Biochemist: The target is a DUF1858 domain-containing protein from Bacillaceae: MGRGTVDLAKTVLELCEEHEDFKDTMHVIGFEQITKPGMLQSMGRIMTIPKGCRAKGRDLGDVIRQLEEMGYDVVETPKTGGEQR

The starting binder is an antibody Fv, numbered sequentially along each chain: VH: EVQLVQSGAEVKKPGSSVKVSCKASGGTFDYYLDSWVRQAPGQGLEWMGVIIAMLGFTNYAQKFQGRVTITADESTSTAYMELSSLRSEDTAVYYCARTVYYGSGHIETYWGQGTLVTVSS VL: NFMLTQPHSVSESPGKTVTISCTRSSGSIGSDYVQWYQQRPGSAPTTVIYENNKRPSGVPDRFSGSIDSSSNSASLTISGLKTEDEADYYCQSFDTPSLDDVFGGGTKLTVL

This is the structural model for those sequences.
Amino acid sequence: MGRGTVDLAKTVLELCEEHEDFKDTMHVIGFEQITKPGMLQSMGRIMTIPKGCRAKGRDLGDVIRQLEEMGYDVVETPKTGGEQR
Amino acid sequence: EVQLVQSGAEVKKPGSSVKVSCKASGGTFDYYLDSWVRQAPGQGLEWMGVIIAMLGFTNYAQKFQGRVTITADESTSTAYMELSSLRSEDTAVYYCARTVYYGSGHIETYWGQGTLVTVSS
Amino acid sequence: NFMLTQPHSVSESPGKTVTISCTRSSGSIGSDYVQWYQQRPGSAPTTVIYENNKRPSGVPDRFSGSIDSSSNSASLTISGLKTEDEADYYCQSFDTPSLDDVFGGGTKLTVL
Repeated sequence: MGRGTVDLAKTVLELCEEHEDFKDTMHVIGFEQITKPGMLQSMGRIMTIPKGCRAKGRDLGDVIRQLEEMGYDVVETPKTGGEQR
Repeated sequence: EVQLVQSGAEVKKPGSSVKVSCKASGGTFDYYLDSWVRQAPGQGLEWMGVIIAMLGFTNYAQKFQGRVTITADESTSTAYMELSSLRSEDTAVYYCARTVYYGSGHIETYWGQGTLVTVSS
Repeated sequence: NFMLTQPHSVSESPGKTVTISCTRSSGSIGSDYVQWYQQRPGSAPTTVIYENNKRPSGVPDRFSGSIDSSSNSASLTISGLKTEDEADYYCQSFDTPSLDDVFGGGTKLTVL
């Protein structure tokens, strides 16, 4: 069906561990720096795709659309006690 | 290009606290982090902790856990390090250092000028 | 965490070459990038090598860095020594899982 599920609540490191080619995916959607050695194992433990979009001034909706076009199912697990925005 | 300017020297009594500021200017980059490092007289560099303000993250060296608090005010481009329950062995020069990750792939660390904190009775 | 061990001091004549070692106590030296800092007396440190062997803009090419997996160490090599190279030199790496910085004890370079 697709290339699997991208949960936006997961860190970039977690997504790269779950999807074999996700470093390339991150490059395609404009986040090449986070996938460099050392960077992924450090900042990648904290960064999520929404946080990266905020930090770089990228529109999250556009990034979600890119991921879906690449064949991913995109979800976001609600935060514990979280608010919707 | 990136410049870090720290607050001035301080003399403190044992048991008190100190808060050192580090104001950053210049540069455009994808990501950065700010580290705090101290150097006692005649000694080497000792890492205290890091803040990644853009991502809401802090981490402290085990030795300082419970005594150090690192914060940032993004509106003033200023990071802060506060060390409490001061002792004479906390006498040191305290540095901030910013590691910048440029879009080109260039990574560079810039250092503040240092802040001498003297703890004396 | 691991430790980084440097010699306490090294010395060499102007125009010659010196190598400062940085040996990692546990885990592989190649697991985490190594940086090198120069600190002149009374001054803040400045970066001379990052990512094992890369130079920041403005650092002369007579400064070079390397990794040796067989001795589990990094090295800073300074060729064509000049009197202004007299300084303390620190290696630094990360414990990547914790984001802790680890510094070597520092090496005093004397240029005689």

How does it sit?

Structural biologist: These structures and outcomes are computed, so experiments might disagree. Heavy Tyr31, Ile52, Leu55, Phe57 and Tyr101, with light Leu99, cover a hydrophobic patch formed by target Met39, Met43, Ile46 and Met47. Heavy Met54 rests against target Ala55.

Biochemist: Is heavy G56D likely to strengthen binding?

Structural biologist: Yes, that is the prediction. In CDR-H2, Gly56 has no steady target contact, and aspartate only brushes target Gln84, which hardly explains the gain. This variant becomes the baseline, the design we build on and compare against.

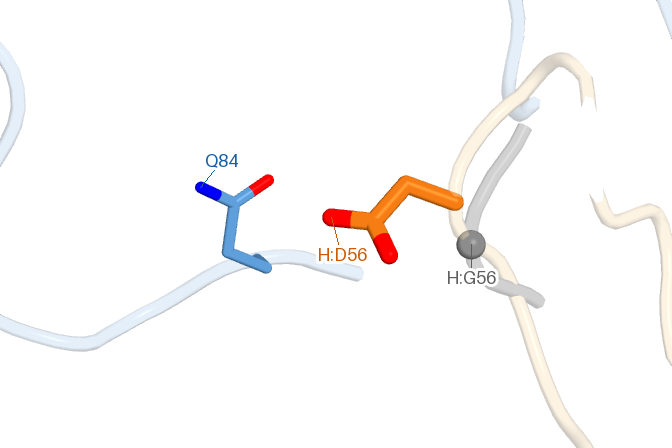
Heavy G56D beside target Gln84, with the old side chain gray, the new one orange and target residues blue. These views use one predicted model apiece and draw its polar contacts as dashes; the text goes by what most predictions agree on, which may be fewer bonds.

Biochemist: I need a binder at least as good as the baseline. Does heavy Y31F clear that bar?

Structural biologist: No, it is predicted to fall short. This CDR-H1 tyrosine lies against target Gln33, Met39, Met43, Met47 and Lys56. Phenylalanine lacks only the hydroxyl, suggesting that group matters, but the variant cannot be placed reliably.

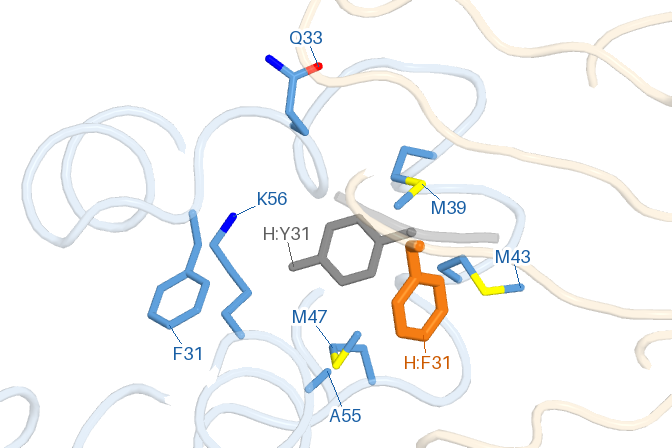
Heavy Y31F with target Gln33, Met39, Met43, Met47 and Lys56.

Biochemist: What would you expect from heavy L55D?

Structural biologist: Expect much weaker binding. Leu55 in CDR-H2 nestles against target Ile46 and Met47. The variant's placement is uncertain, but burying a charge against those hydrophobic side chains is probably costly.

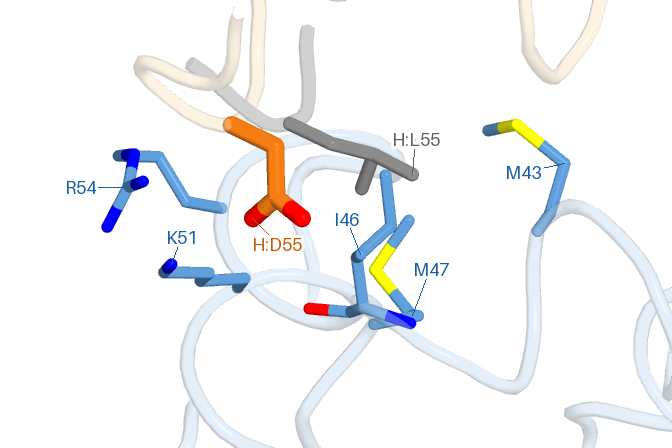
Heavy L55D with target Met43, Ile46, Met47, Lys51 and Arg54.

Biochemist: Does heavy Y31N strengthen binding?

Structural biologist: No, predicted binding gets weaker. The antibody sits differently, with asparagine only grazing target Pro37, Gly38, Met39, Ser42 and Met43. A small amide probably cannot replace the ring's broad contact with the methionines.

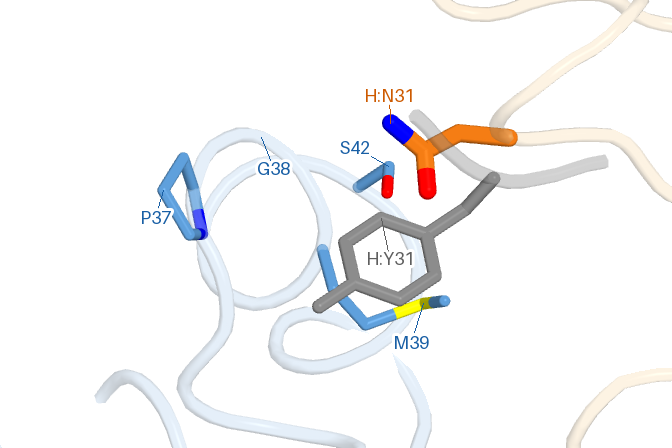
Heavy Y31N with target Pro37, Gly38, Met39 and Ser42, the old binder laid onto the new pose.

Biochemist: Might heavy Y31E make this a weaker binder?

Structural biologist: Yes, a far weaker one in the predictions. No dependable arrangement emerges. Although the tyrosine touches target Lys56, its surroundings are largely methionines, which likely suit a carboxylate poorly.

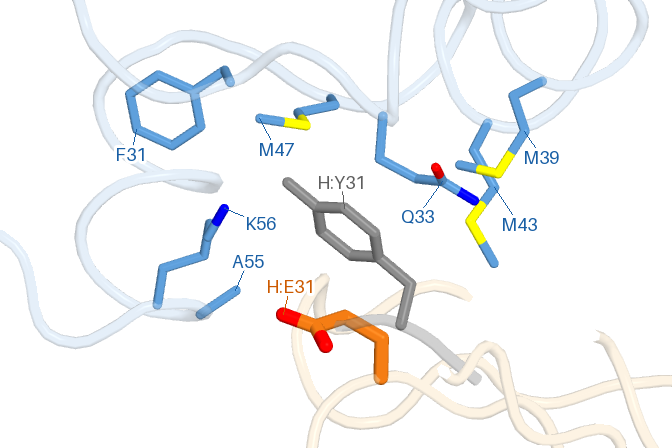
Heavy Y31E laid onto the earlier design's pose, with target Met39, Met43, Met47 and Lys56.

Biochemist: Is heavy Y31M likely to improve binding?

Structural biologist: No, it is predicted to weaken it greatly. The binding geometry is again unresolved. Hydrophobicity alone seems insufficient, since flexible methionine offers neither tyrosine's flat ring nor its hydroxyl.

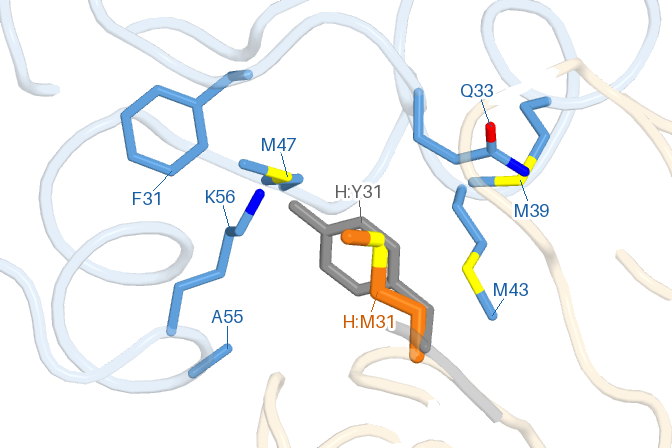
Heavy Y31M laid onto the earlier design's pose, with target Gln33, Met39, Met43 and Met47.

Biochemist: Is heavy L33G at least as good as the baseline?

Structural biologist: Yes, it is predicted to roughly match it. Leu33 in CDR-H1 presses against target Met43, which glycine scarcely reaches. Heavy Asp30 gains a backbone hydrogen bond to target Lys56, perhaps compensating. The baseline keeps leucine.

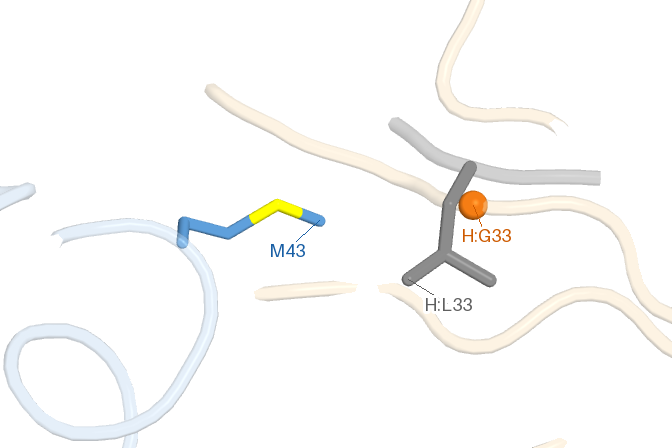
Heavy L33G with target Met43.

Biochemist: What should I expect if heavy D56N is applied?

Structural biologist: Expect weaker binding. Aspartate only skims target Gln84, and the asparagine variant has no trustworthy placement. Their shapes are similar, so the negative charge may matter, though these contacts don't show why.

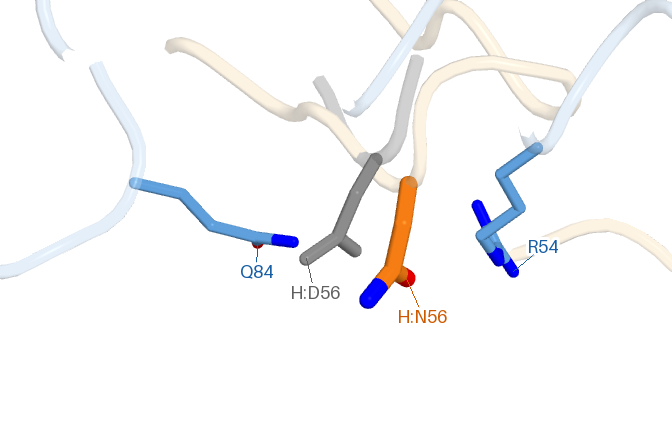
Heavy D56N with target Arg54 and Gln84.

Biochemist: Does heavy L33M + heavy M54S + light D101E strengthen binding?

Structural biologist: No, computed binding weakens. Heavy position 33 loses its hold on target Met43, and heavy Ser54 in CDR-H2 barely reaches target Ala55, where methionine fits closely. Light position 101 in CDR-L3 has no steady target contact either way. Lost packing may be responsible, but this step isolates no single substitution.

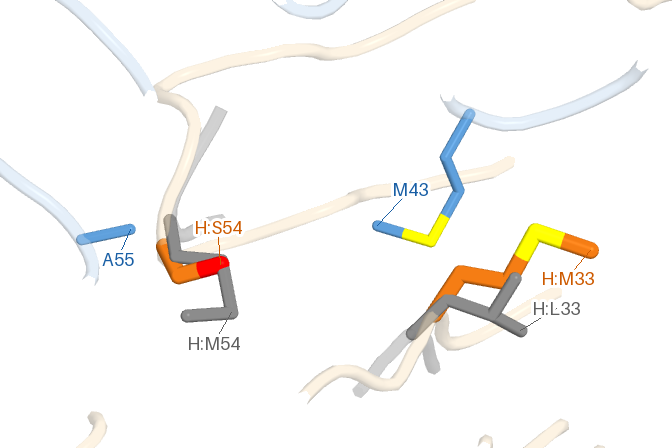
Heavy L33M + heavy M54S with target Met43 and Ala55.

Biochemist: Could you tell me whether heavy L33I makes a weaker binder?

Structural biologist: Yes, it is predicted to be weaker. Both isomers lie against target Met43. The variant even adds a salt bridge from heavy Asp56 to target Arg54, while heavy Leu55 meets target Met43 and light Leu99 meets target Ser42. The contacts don't explain the loss.

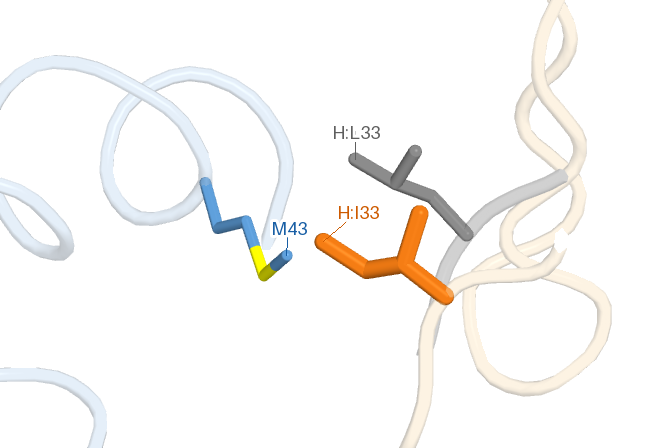
Heavy L33I with target Met43.

Biochemist: Is heavy G103E likely to strengthen binding?

Structural biologist: Yes, stronger binding is predicted. In the baseline, this CDR-H3 glycine only brushes target Gln33 and Lys36. Glutamate makes a backbone hydrogen bond to that lysine, and heavy Tyr101 gains one to target Gln33. Replacing flexible glycine may steady the loop, and a negative charge may suit the lysine's neighborhood, although no salt bridge appears. It joins heavy G56D in the baseline.

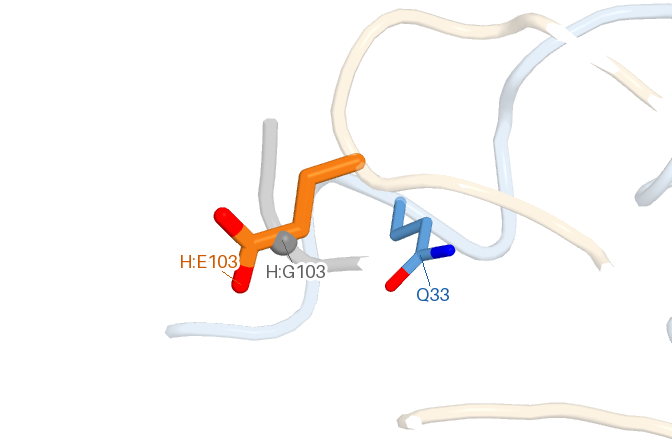
Heavy G103E with target Gln33.

Biochemist: Does heavy I52V clear the bar this baseline sets?

Structural biologist: Yes, it is modelled as about equal. In CDR-H2, isoleucine contacts target Met43 here, while valine contacts both Met43 and Ile46. Either branched hydrophobic side chain seems to fit, and the baseline is unchanged.

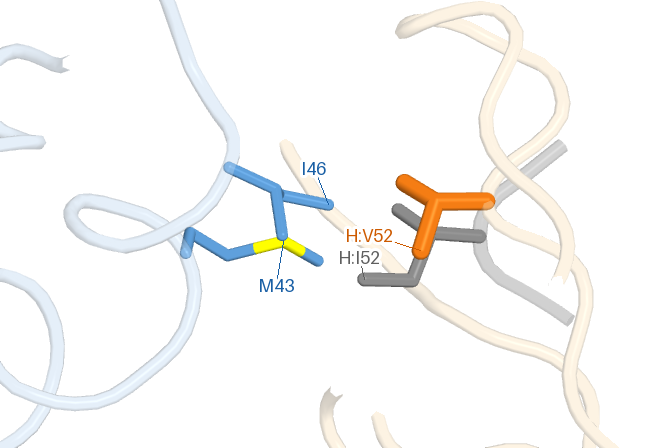
Heavy I52V with target Met43 and Ile46.

Biochemist: What would you expect with light S98D?

Structural biologist: Expect weaker binding, most likely. Ser98 in CDR-L3 has no lasting contact with the target. With aspartate the antibody sits differently and only grazes target Arg54, so the added charge seems to find no firm partner.

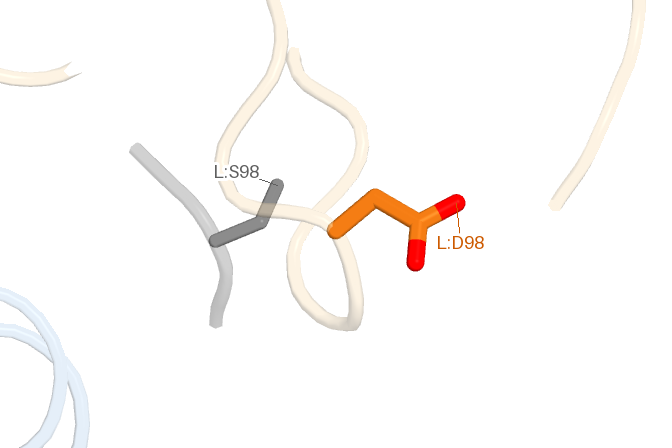
Light S98D, the old binder laid onto the new pose, with no target residue close enough to draw.

Biochemist: Does heavy G105E strengthen binding?

Structural biologist: No, modelled binding gets weaker. This CDR-H3 glycine lightly touches target Lys36, whereas glutamate has no steady contact. Heavy Tyr101 loses its hydrogen bonds to target Gln33 and Ser42, and heavy Tyr31 trades target Gln33 for Met47. A side chain here may disturb the loop.

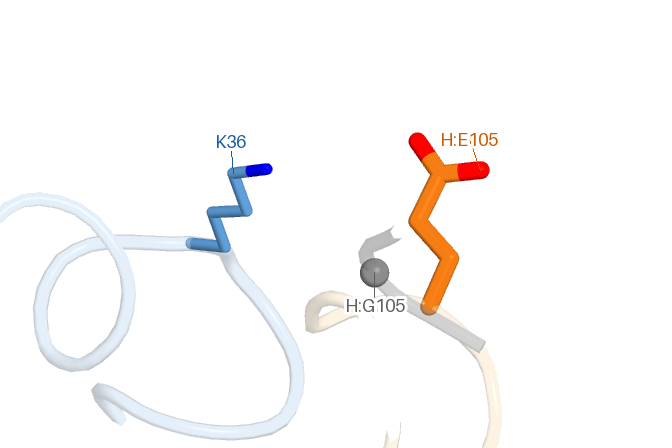
Heavy G105E with target Lys36.

Biochemist: I wonder whether heavy L33M + heavy I52V + light L99F makes a weaker binder.

Structural biologist: Not weaker; it is predicted to be far stronger. Heavy Met33 settles against target Met43, which leucine barely reaches in this baseline, and heavy Val52 contacts target Ile46 as well as Met43. In CDR-L3, light Phe99 lies against target Ser42 and Ile46, where leucine meets Arg45 and Ile46.

Elsewhere, heavy Asp56 gains a salt bridge to target Arg54, and heavy Leu55 a backbone hydrogen bond to target Lys51. Heavy Tyr31 exchanges target Met43 for Met47, while light Tyr33 and Thr96 lose packing against target Gly38 and Arg45, respectively.

A closer fit over the hydrophobic patch is a plausible reason. Heavy I52V alone is about neutral, but neither other substitution appears alone, so the credit stays with the combination. All three enter the baseline.

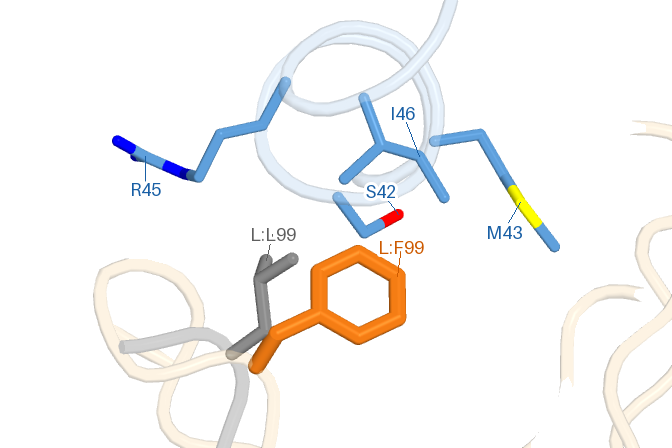
Light L99F with target Ser42, Met43, Arg45 and Ile46.

Biochemist: Is heavy F57W likely to strengthen binding?

Structural biologist: No, it is expected to weaken it. Either ring at this CDR-H2 position rests on target Ile46. With tryptophan, however, heavy Asp56 loses its salt bridge to target Arg54, and light Thr96 its backbone hydrogen bond to target Arg45. The larger ring may nudge the interface out of alignment.

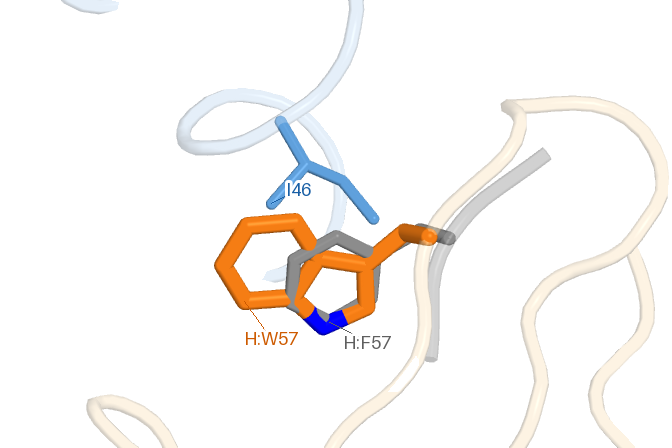
Heavy F57W with target Ile46.

Biochemist: Which design comes out best?

Structural biologist: The one with heavy L33M + I52V + G56D + G103E and light L99F. Its interface is confidently modelled, and its predicted binding is far better than the starting design's: VH: EVQLVQSGAEVKKPGSSVKVSCKASGGTFDYYMDSWVRQAPGQGLEWMGVIVAMLDFTNYAQKFQGRVTITADESTSTAYMELSSLRSEDTAVYYCARTVYYESGHIETYWGQGTLVTVSS VL: NFMLTQPHSVSESPGKTVTISCTRSSGSIGSDYVQWYQQRPGSAPTTVIYENNKRPSGVPDRFSGSIDSSSNSASLTISGLKTEDEADYYCQSFDTPSFDDVFGGGTKLTVL

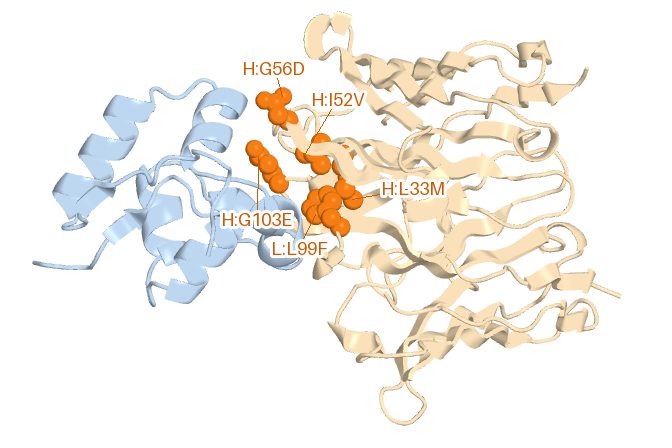
The final complex, target pale blue and binder pale orange, with side chains that differ from the start as orange spheres.

Biochemist: So what does this target want from a binder?

Structural biologist: The predictions favor a fitted hydrophobic cover over target Met39, Met43, Ile46 and Met47. That means tyrosine at heavy 31, leucine at heavy 55 and phenylalanine at heavy 57, with heavy Met33, heavy Val52 and light Phe99 as a set. Heavy Tyr101 adds both packing and hydrogen bonds, and heavy Met54 covers target Ala55.

Around that core, they favor acidic residues in particular places. Heavy Asp56 and Asp30 pair with target Arg54 and Lys56, respectively, and heavy Glu103 makes a backbone hydrogen bond to target Lys36.

They disfavor acids in the core or at heavy 105 and light 98, isoleucine at heavy 33, tryptophan at heavy 57, and every replacement considered for heavy Tyr31.